Side-chain substitutions in a minibinder against a BclA C-terminal domain

The target was a bacterial BclA C-terminal domain-containing protein.

Target sequence: MPPDGATTVAPGADVTFPQNGPNSGTDISRVEPGTFNLAQAGTYYVMFEVSVDEAGQLLLTLNGEDLPYTTVGRATGTSQIVGMALVTTAVENSTLTVRNPAGNPTSLTLTPLAGGTQPVSAHLVIMQIG

Starting binder sequence: GIDDESEKEDELLIELMEAVMAKGDNYNYYFVNDDEENPYKKKKKLPKEKIEEILDVAEEYFKRHGQDVSMVDFFKKLLNS

The two are predicted to dock like this:
């Protein structure tokens, strides 16, 4: 059975990434469908690409708080929202999410990449670098 | 044009992500995929010219977003290793 091709992320909600790719250990883990635990205090490179139908924005949160400097978006619909950021954590077991900011007016519907036929609609890479 | 630059930046940032996953060994990757295609196949080694182009785009991205550009040195070492 093919999955439903659309997942909607309301303002204030987090993008979910239910499938696992390569994983180099246990220091980074998914603790809820859209929430990632960063076990060590340190510096992390985080990159995401999320294909959506609507014009909109995404950002990263750390410990439930928006990180405004990570905000990216596209003003046109049917696009990919690509962002990357360095995130520094001060304490063990910080949590990270990719969020549709609560103040924005529009839900975002995940869709395949524009012009592509592959069903992968969202990517998230987290790498500790320091 | 302006539109060409935006699309090219996105492509190069995605290529950076893929290159980091191909060369790095201390990362976690998560995704949404509705078929069993393996998206983790290793990529062929990128030409040095392409690596430089990707690094230039990454540097501009970090500058534009007020982030530490020294991270570009990390990617340079990783991708040229």
């Amino acid at each position: 059975m093919p999955p439903d091709g659309a997942t909607t992320v309301a303002p204030g909600a987090d993008v979910t990434f239910p499938q696992n790719g390569p994983n180099s250990g246990t220091d980074i883990s998914r603790v809820e469908p859209g929430t990632f635990n960063l076990a060590q205090a340190g510096t992390y490179y985080v990159m995401f690409e999320v294909s959506v139908d609507e014009a909109g924005q995404l950002l990263l949160t750390l410990n439930g708080e928006d990180l405004p400097y990570t905000t990216v978006g596209r003003a046109t619909g049917t696009s990919q929202i690509v962002g990357m950021a360095l995130v520094t954590t001060a304490v063990e077991n910080s949590t990270l999410t990719v969020r549709n900011p609560a103040g924005n007016p529009t839900s975002l519907t995940l869709t395949p990449l524009a012009g592509g036929t592959q069903p992968v609609s969202a990517h998230l890479v987290i790498m500790q670098i320091g | 044009g302006i539109d060409d630059e935006s699309e090219k930046e996105d492509e190069l940032l995605i290529e950076l992500m893929e290159a980091v996953m191909a060369k790095g060994d201390n990362y976690n990757y998560y995704f949404v995929n509705d078929d069993e295609e393996n998206p983790y196949k290793k990529k062929k080694k990128l030409p040095k010219e392409k690596i430089e182009e990707i690094l230039d785009v990454a540097e501009e991205y970090f500058k534009r977003h007020g982030q530490d550009v020294s991270m570009v040195d990390f990617f340079k070492k990783l991708l040229n290793s």

All structures and effects on binding were computed, not measured.

In round 1, with valine in place of Gln67, the binder was predicted to bind less avidly. The loop glutamine had hydrogen-bonded to the backbone of target Met84 and Leu86 and rested against Tyr69 and Ala85. Valine, shorter and without a polar group, only touched Leu86, so the lost bonds and reach probably explained the decline. The starting design remained the reference, the best so far.

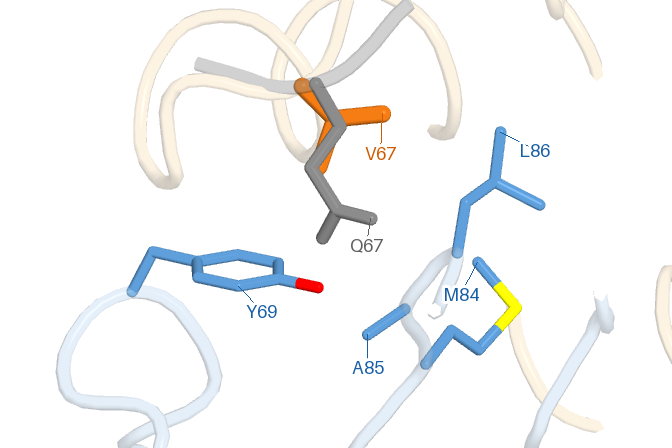
Valine (orange) in place of Gln67 (gray), with target Tyr69, Met84, Ala85 and Leu86 (blue). The close-ups each come from a single predicted structure, whose polar contacts are dashed; the text goes by what most predictions agree on, which may be fewer bonds.

When round 2 introduced arginine in place of Asn33 and isoleucine in place of Phe62, the modelled complex was weaker. Asn33 had bonded through its backbone to target Gln19, whereas arginine merely grazed that area. Isoleucine still met target Met84, which pointed toward position 33, although the effects could not be separated. Neither was kept.

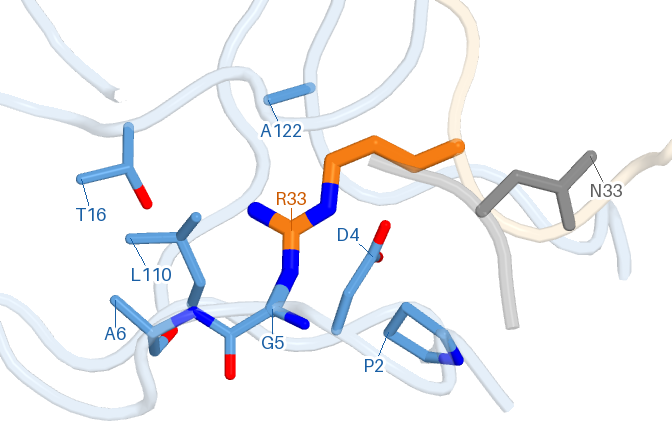
Arginine in place of Asn33, with target Pro2, Asp4, Thr16 and Leu110.

When the binder carried phenylalanine in place of Val20 in round 3, its predicted affinity fell. Valine, in the first helix, had sat against target Met127. The variant could not be placed reliably on the target, so crowding by the ring was only a guess. Valine stayed.

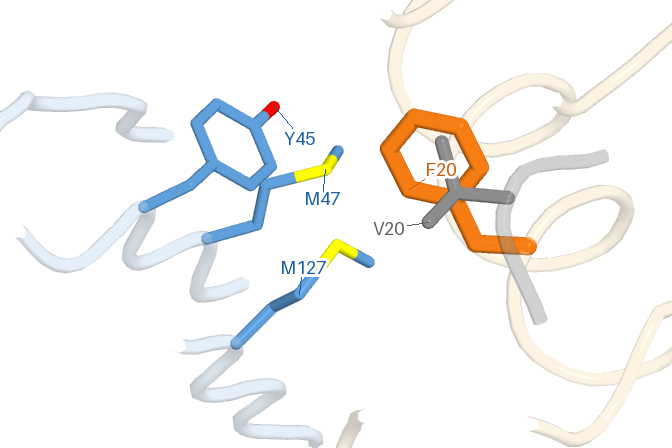
Phenylalanine in place of Val20, with target Tyr45, Met47 and Met127.

Round 4 put phenylalanine in place of Ser6 and valine in place of Tyr27, and the computed verdict was an improved binder. Serine had made no lasting contact, but the new ring lay against target Arg74, whose flat, charged tip suits aromatic partners. In the binder's strand, valine gave up target Pro22 and Val125 but kept Met127 and backbone pairing with Ser24. Either substitution could have helped, and both entered the reference.

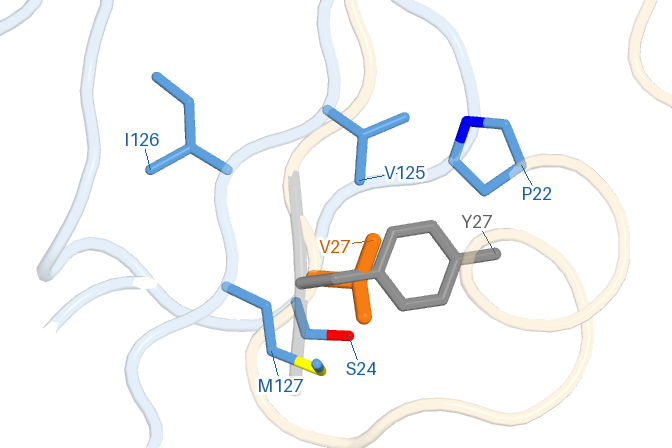
Valine in place of Tyr27, with target Pro22, Ser24, Val125 and Met127.

With tryptophan in place of Met17 and isoleucine in place of Tyr29 in round 5, the modelled complex seemed far more loosely bound. Tryptophan reached target Glu49 but left Val125, while isoleucine lost the tyrosine's hydrogen bond and packing with target His123. The binder's Leu13 and Ile14 also lost contacts, suggesting that the bulky indole had shifted their helix. Both substitutions were dropped.

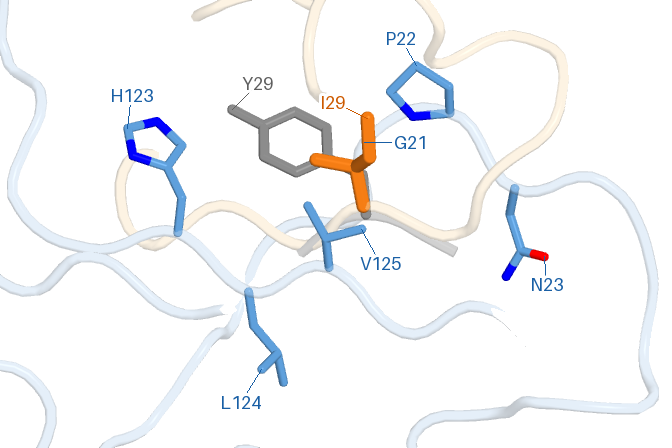
Isoleucine in place of Tyr29, with target Gly21, Pro22, His123 and Val125.

With glutamine in place of Asn28 in round 6, the binder was expected to bind more avidly. Asparagine had hydrogen-bonded to target Asn23 and the backbone of Ile28. Glutamine, one carbon longer, bonded instead to the backbone of target Gly21 and Pro22, while strand pairing with Ile126 persisted. The extra reach apparently suited this loop, even though the binder's Tyr29 lost some backbone bonding. This became the reference.

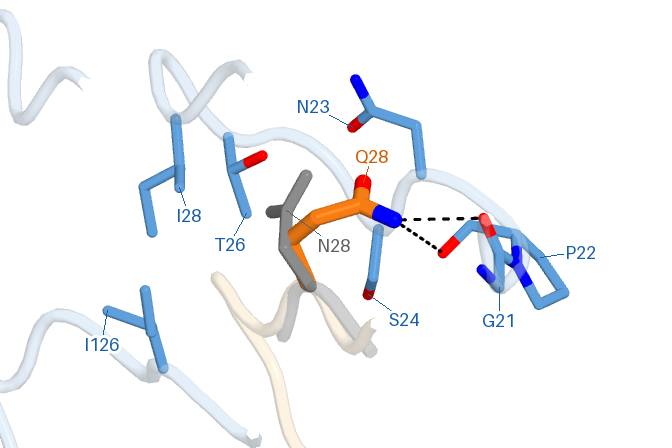
Glutamine in place of Asn28, with target Gly21, Pro22, Asn23, Ile28 and Ile126.

When isoleucine was introduced in place of Phe6 in round 7, the predicted complex was weaker. Both side chains touched target Arg74, but only an aromatic ring can form a cation-pi interaction, a plausible reason for the difference. Phenylalanine was retained.

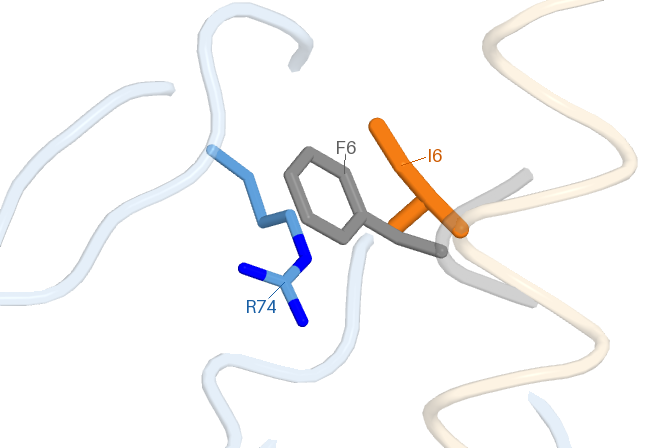
Isoleucine in place of Phe6, with target Arg74.

Once the binder carried glutamine in place of both Asp3 and Asp10 in round 8, its computed affinity fell sharply. Asp3 had hydrogen-bonded to target Thr76, and Asp10 had formed a salt bridge with Arg74. Both links vanished, though Gln10 still touched target Val82. Neutral amides seemed poor substitutes for acids beside this arginine, and the aspartates stayed.

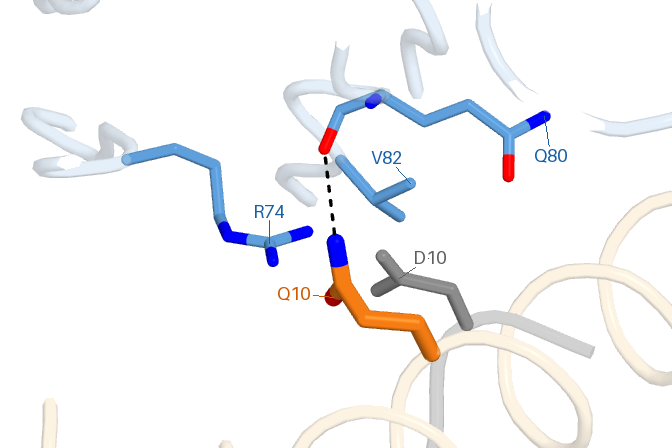
Glutamine in place of Asp10, with target Arg74, Gln80 and Val82.

Round 9 combined tyrosine in place of Phe31, isoleucine in place of Val32 and lysine in place of Glu59, and the prediction was an improved binder. Tyrosine preserved the contacts with target Gln19, Asn20 and His123. Isoleucine, branched like valine and well suited to a strand, kept target Pro18 and Ala122 but left Phe17 and Ser121. Position 59 had no stable target partner before or after. The contacts did not explain the gain, and all three were carried into the reference.

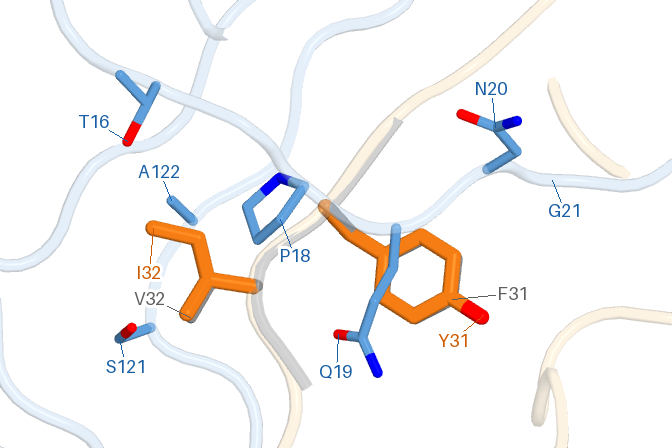
Isoleucine in place of Val32 and tyrosine in place of Phe31, with target Pro18, Gln19, Asn20 and Ala122.

With phenylalanine in place of Tyr30 and glycine in place of Asn33 in round 10, the modelled complex seemed about as tightly bound as before. The ring stayed among target Phe17, Asn20, Ile28, Arg30 and Phe36 and added Ser29, while glycine kept the backbone bond to Gln19. Unless opposing effects cancelled, the tyrosine hydroxyl and asparagine side chain contributed little. The reference was unchanged.

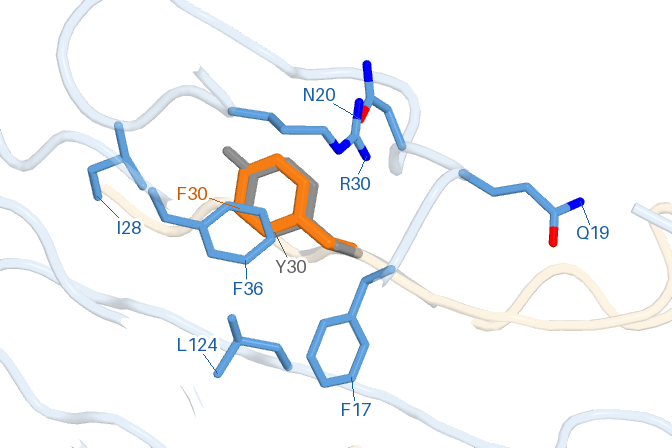
Phenylalanine in place of Tyr30, with target Phe17, Ile28, Arg30 and Phe36.

In round 11, with phenylalanine in place of Tyr30, tyrosine in place of Phe62 and threonine in place of Phe74, the binder was predicted to bind less avidly. Phe30 sat as it had in round 10, making the helical substitutions likelier causes. Tyr62 kept target Met84 but traded Tyr45 for Ala85 and Leu86, and the small, polar Thr74 lost the ring's contact with target Met127. None was adopted.

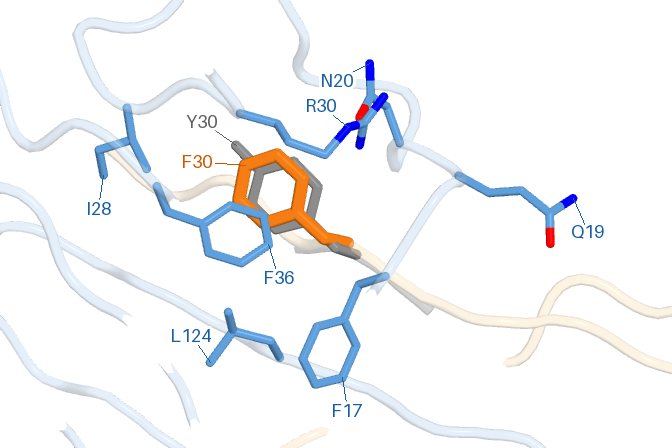
Phenylalanine in place of Tyr30, with target Phe17, Asn20, Phe36 and Leu124.

When round 12 introduced glutamate in place of Tyr29, glycine in place of Asn33 and histidine in place of Tyr61, the computed complex was weaker. Glutamate bonded to target His123 but left Pro22 and Val125, and the binder's Tyr40 lost its own bond to that histidine. The smaller His61 held target Met84 but not Val72 or Gly83. Glycine again preserved its backbone bond, so the loss of the tyrosine rings was the likelier cause. The reference stood.

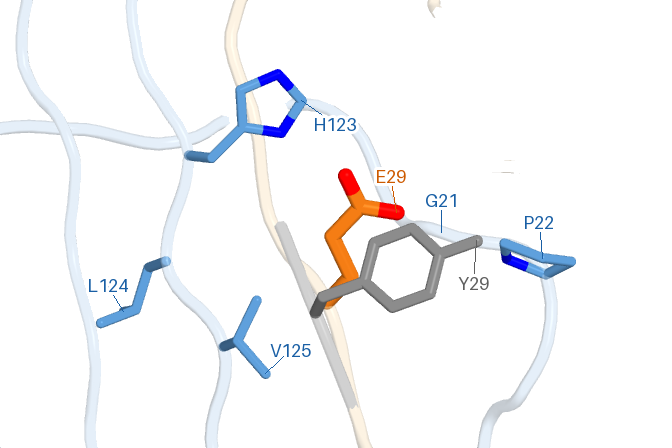
Glutamate in place of Tyr29, with target Gly21, Pro22, His123 and Val125.

When the binder carried isoleucine in place of both Asp10 and Asn33 in round 13, its predicted affinity dropped steeply. Ile10 touched target Val82 but could not pair with Arg74, and a new salt bridge from the binder's Glu7 to that arginine apparently failed to compensate. Ile33 exchanged the backbone bond to target Gln19 for contacts with Leu110, Thr111 and Ser121. Either loss could have mattered, and both substitutions were discarded.

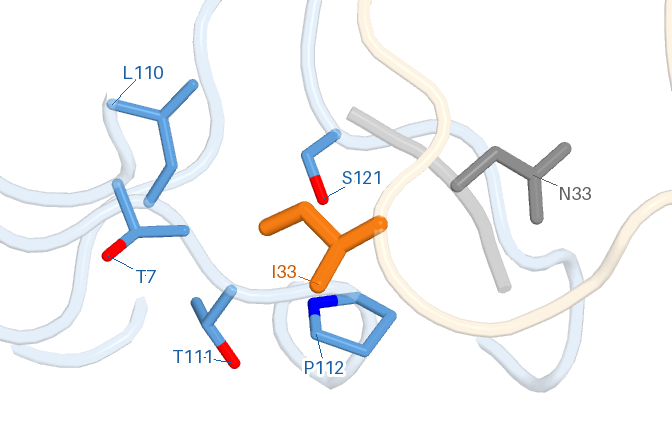
Isoleucine in place of Asn33, with the old binder overlaid on the new pose near target Leu110, Thr111 and Ser121.

Round 14 placed isoleucine in place of Val20, and the computed verdict was an impaired binder. Both residues touched target Tyr45 and Met127, so the local contacts gave no explanation. Together with round 3, the result suggested little room for anything larger than valine, which stayed.

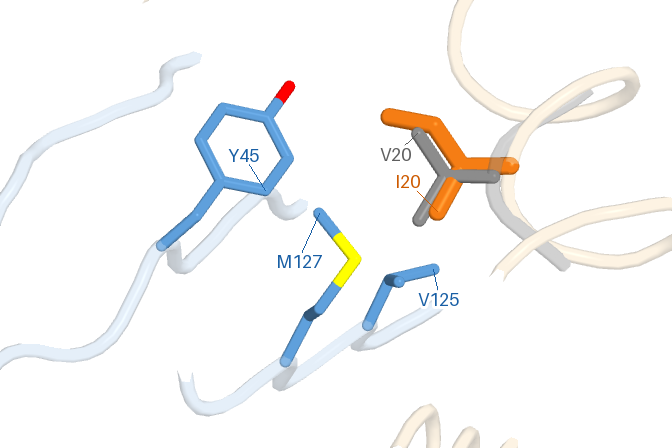
Isoleucine in place of Val20, with target Tyr45, Val125 and Met127.

With glutamate alone in place of Tyr29 in round 15, the modelled complex seemed more loosely bound. Glutamate again bonded to target His123, but it lost the ring's packing against Gly21 and Pro22, and the binder's Met21 and Tyr40 withdrew from the histidine. As isoleucine had also hinted, this site appeared to prefer a broad ring, so tyrosine was kept.

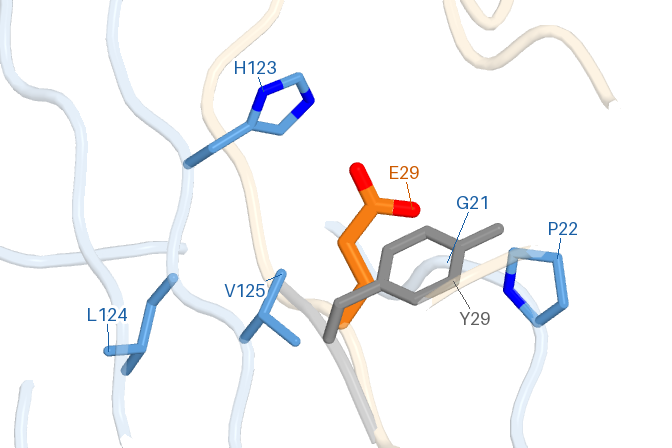
Glutamate in place of Tyr29, with target Gly21, Pro22, His123 and Val125.

In round 16, with tyrosine in place of Asp10 and leucine in place of Ala58, the binder was expected to bind far less avidly. Tyrosine hydrogen-bonded to target Gln80, and leucine settled against Met84, which alanine had only brushed. However, the salt bridge from position 10 to target Arg74 was gone, and the binder's Glu7 again stepped in. Every replacement of Asp10 had accompanied a large predicted loss, though always with another substitution and without the bond from binder Asp3 to target Thr76. The reference was retained.

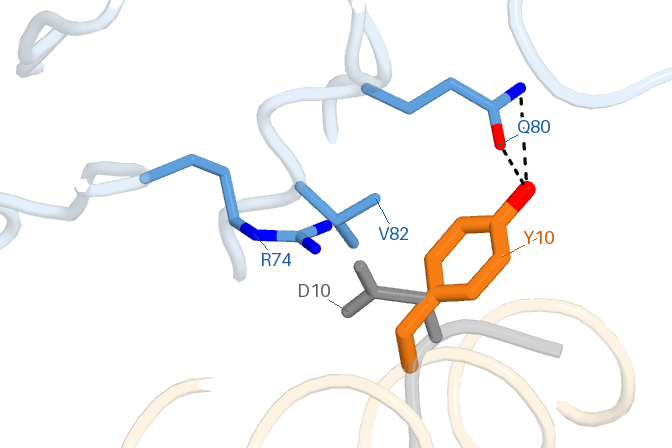
Tyrosine in place of Asp10, with target Arg74, Gln80 and Val82.

When valine was introduced in place of Asn33 in round 17, the predicted complex was weaker. Like arginine and isoleucine, it lost the backbone bond to target Gln19, and it only skimmed its neighbours. Asparagine and glycine readily adopt unusual backbone angles, which may explain why only they kept that bond at the strand's end. Asparagine stayed.

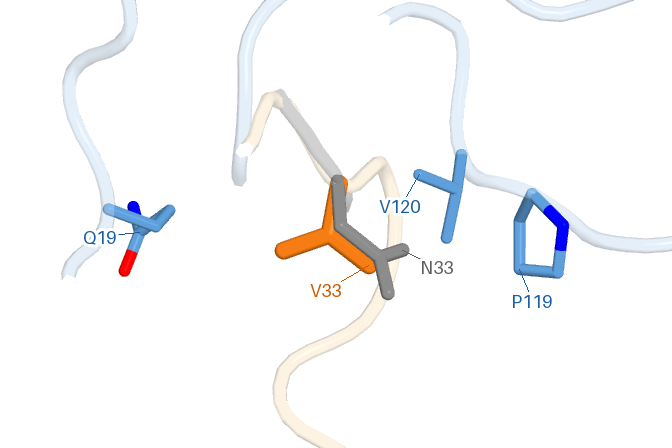
Valine in place of Asn33, with target Gln19, Pro119 and Val120.

Once the binder carried leucine in place of Val27 and glutamine in place of Ile32 in round 18, its computed affinity fell. Leucine kept target Met127 but lost the backbone bond to Ser24. Glutamine gained hydrogen bonding to target Thr16 and stayed paired with the Ala122 backbone, but no longer nestled against that residue. Removing beta-branched side chains may have loosened the strand. Neither substitution was kept.

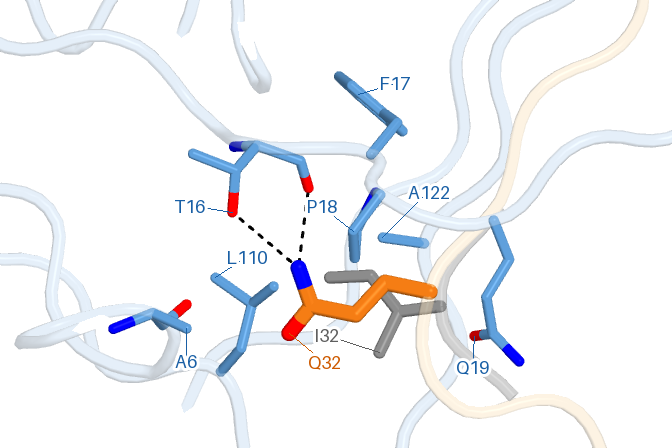
Glutamine in place of Ile32, with target Thr16, Pro18 and Ala122.

With leucine in place of Asp3, tryptophan in place of Leu13 and proline in place of Tyr40 in round 19, the modelled complex seemed far more loosely bound. Leucine lost the bond to target Thr76, and proline lost all hold on His123. Tryptophan added target Met47 to its contacts with Val82 and Met84, but the binder's Asp10, Ile14 and Met21 lost packing, as though the helix had been nudged away. No single substitution could be blamed, and all were dropped.

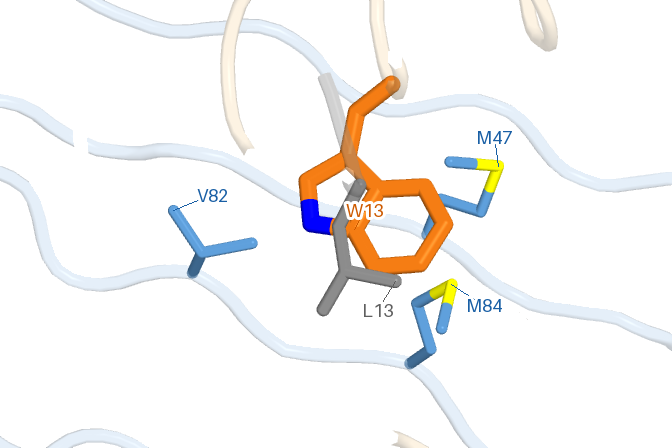
Tryptophan in place of Leu13, with target Met47, Val82 and Met84.

The best design was therefore the reference from round 9, carrying Phe6, Val27, Gln28, Tyr31, Ile32 and Lys59. It was predicted to bind far better than the starting design, with a confidently modelled interface.

Final binder sequence: GIDDEFEKEDELLIELMEAVMAKGDNVQYYYINDDEENPYKKKKKLPKEKIEEILDVAKEYFKRHGQDVSMVDFFKKLLNS

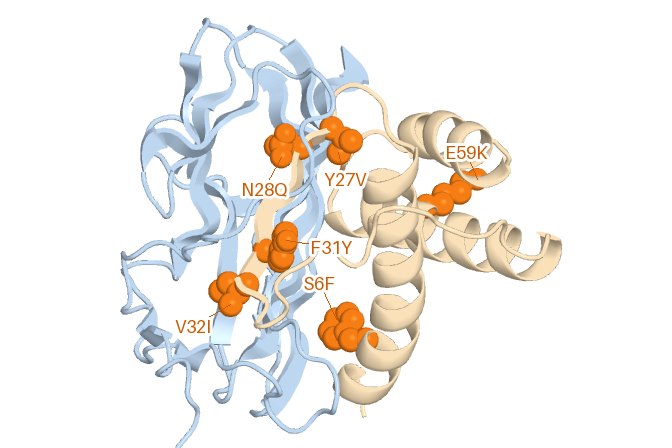
The final complex, with the target in pale blue, the binder in pale orange and the substituted side chains as orange spheres.

Against this target, the predictions favored a binder strand at positions 27 to 33, bonded through its backbone to the target's loop from Gln19 to Ser24 and its strand from Ala122 to Ile126. The preferred strand had beta-branched residues at 27 and 32, glutamine at 28, aromatic rings at 29 to 31, and asparagine or glycine at 33.

Around target Arg74 and Thr76, they favored an aromatic ring at binder position 6 and aspartates at 3 and 10. The hydrophobic surface formed by target Tyr45, Met47, Val82, Met84, Val125 and Met127 was best covered by the binder's moderately sized Leu13, Met17 and Val20 and the rings of Tyr61, Phe62 and Phe74. Binder Gln67 supplied hydrogen bonds to the target's backbone, and Tyr40 held target His123, although several of these preferences rested only on combined substitutions.

The predictions argued against adding bulk at binder positions 13, 17 and 20, removing the charge at 10, placing branched or long side chains at 33, and trading an established ring or backbone bond for a new contact nearby.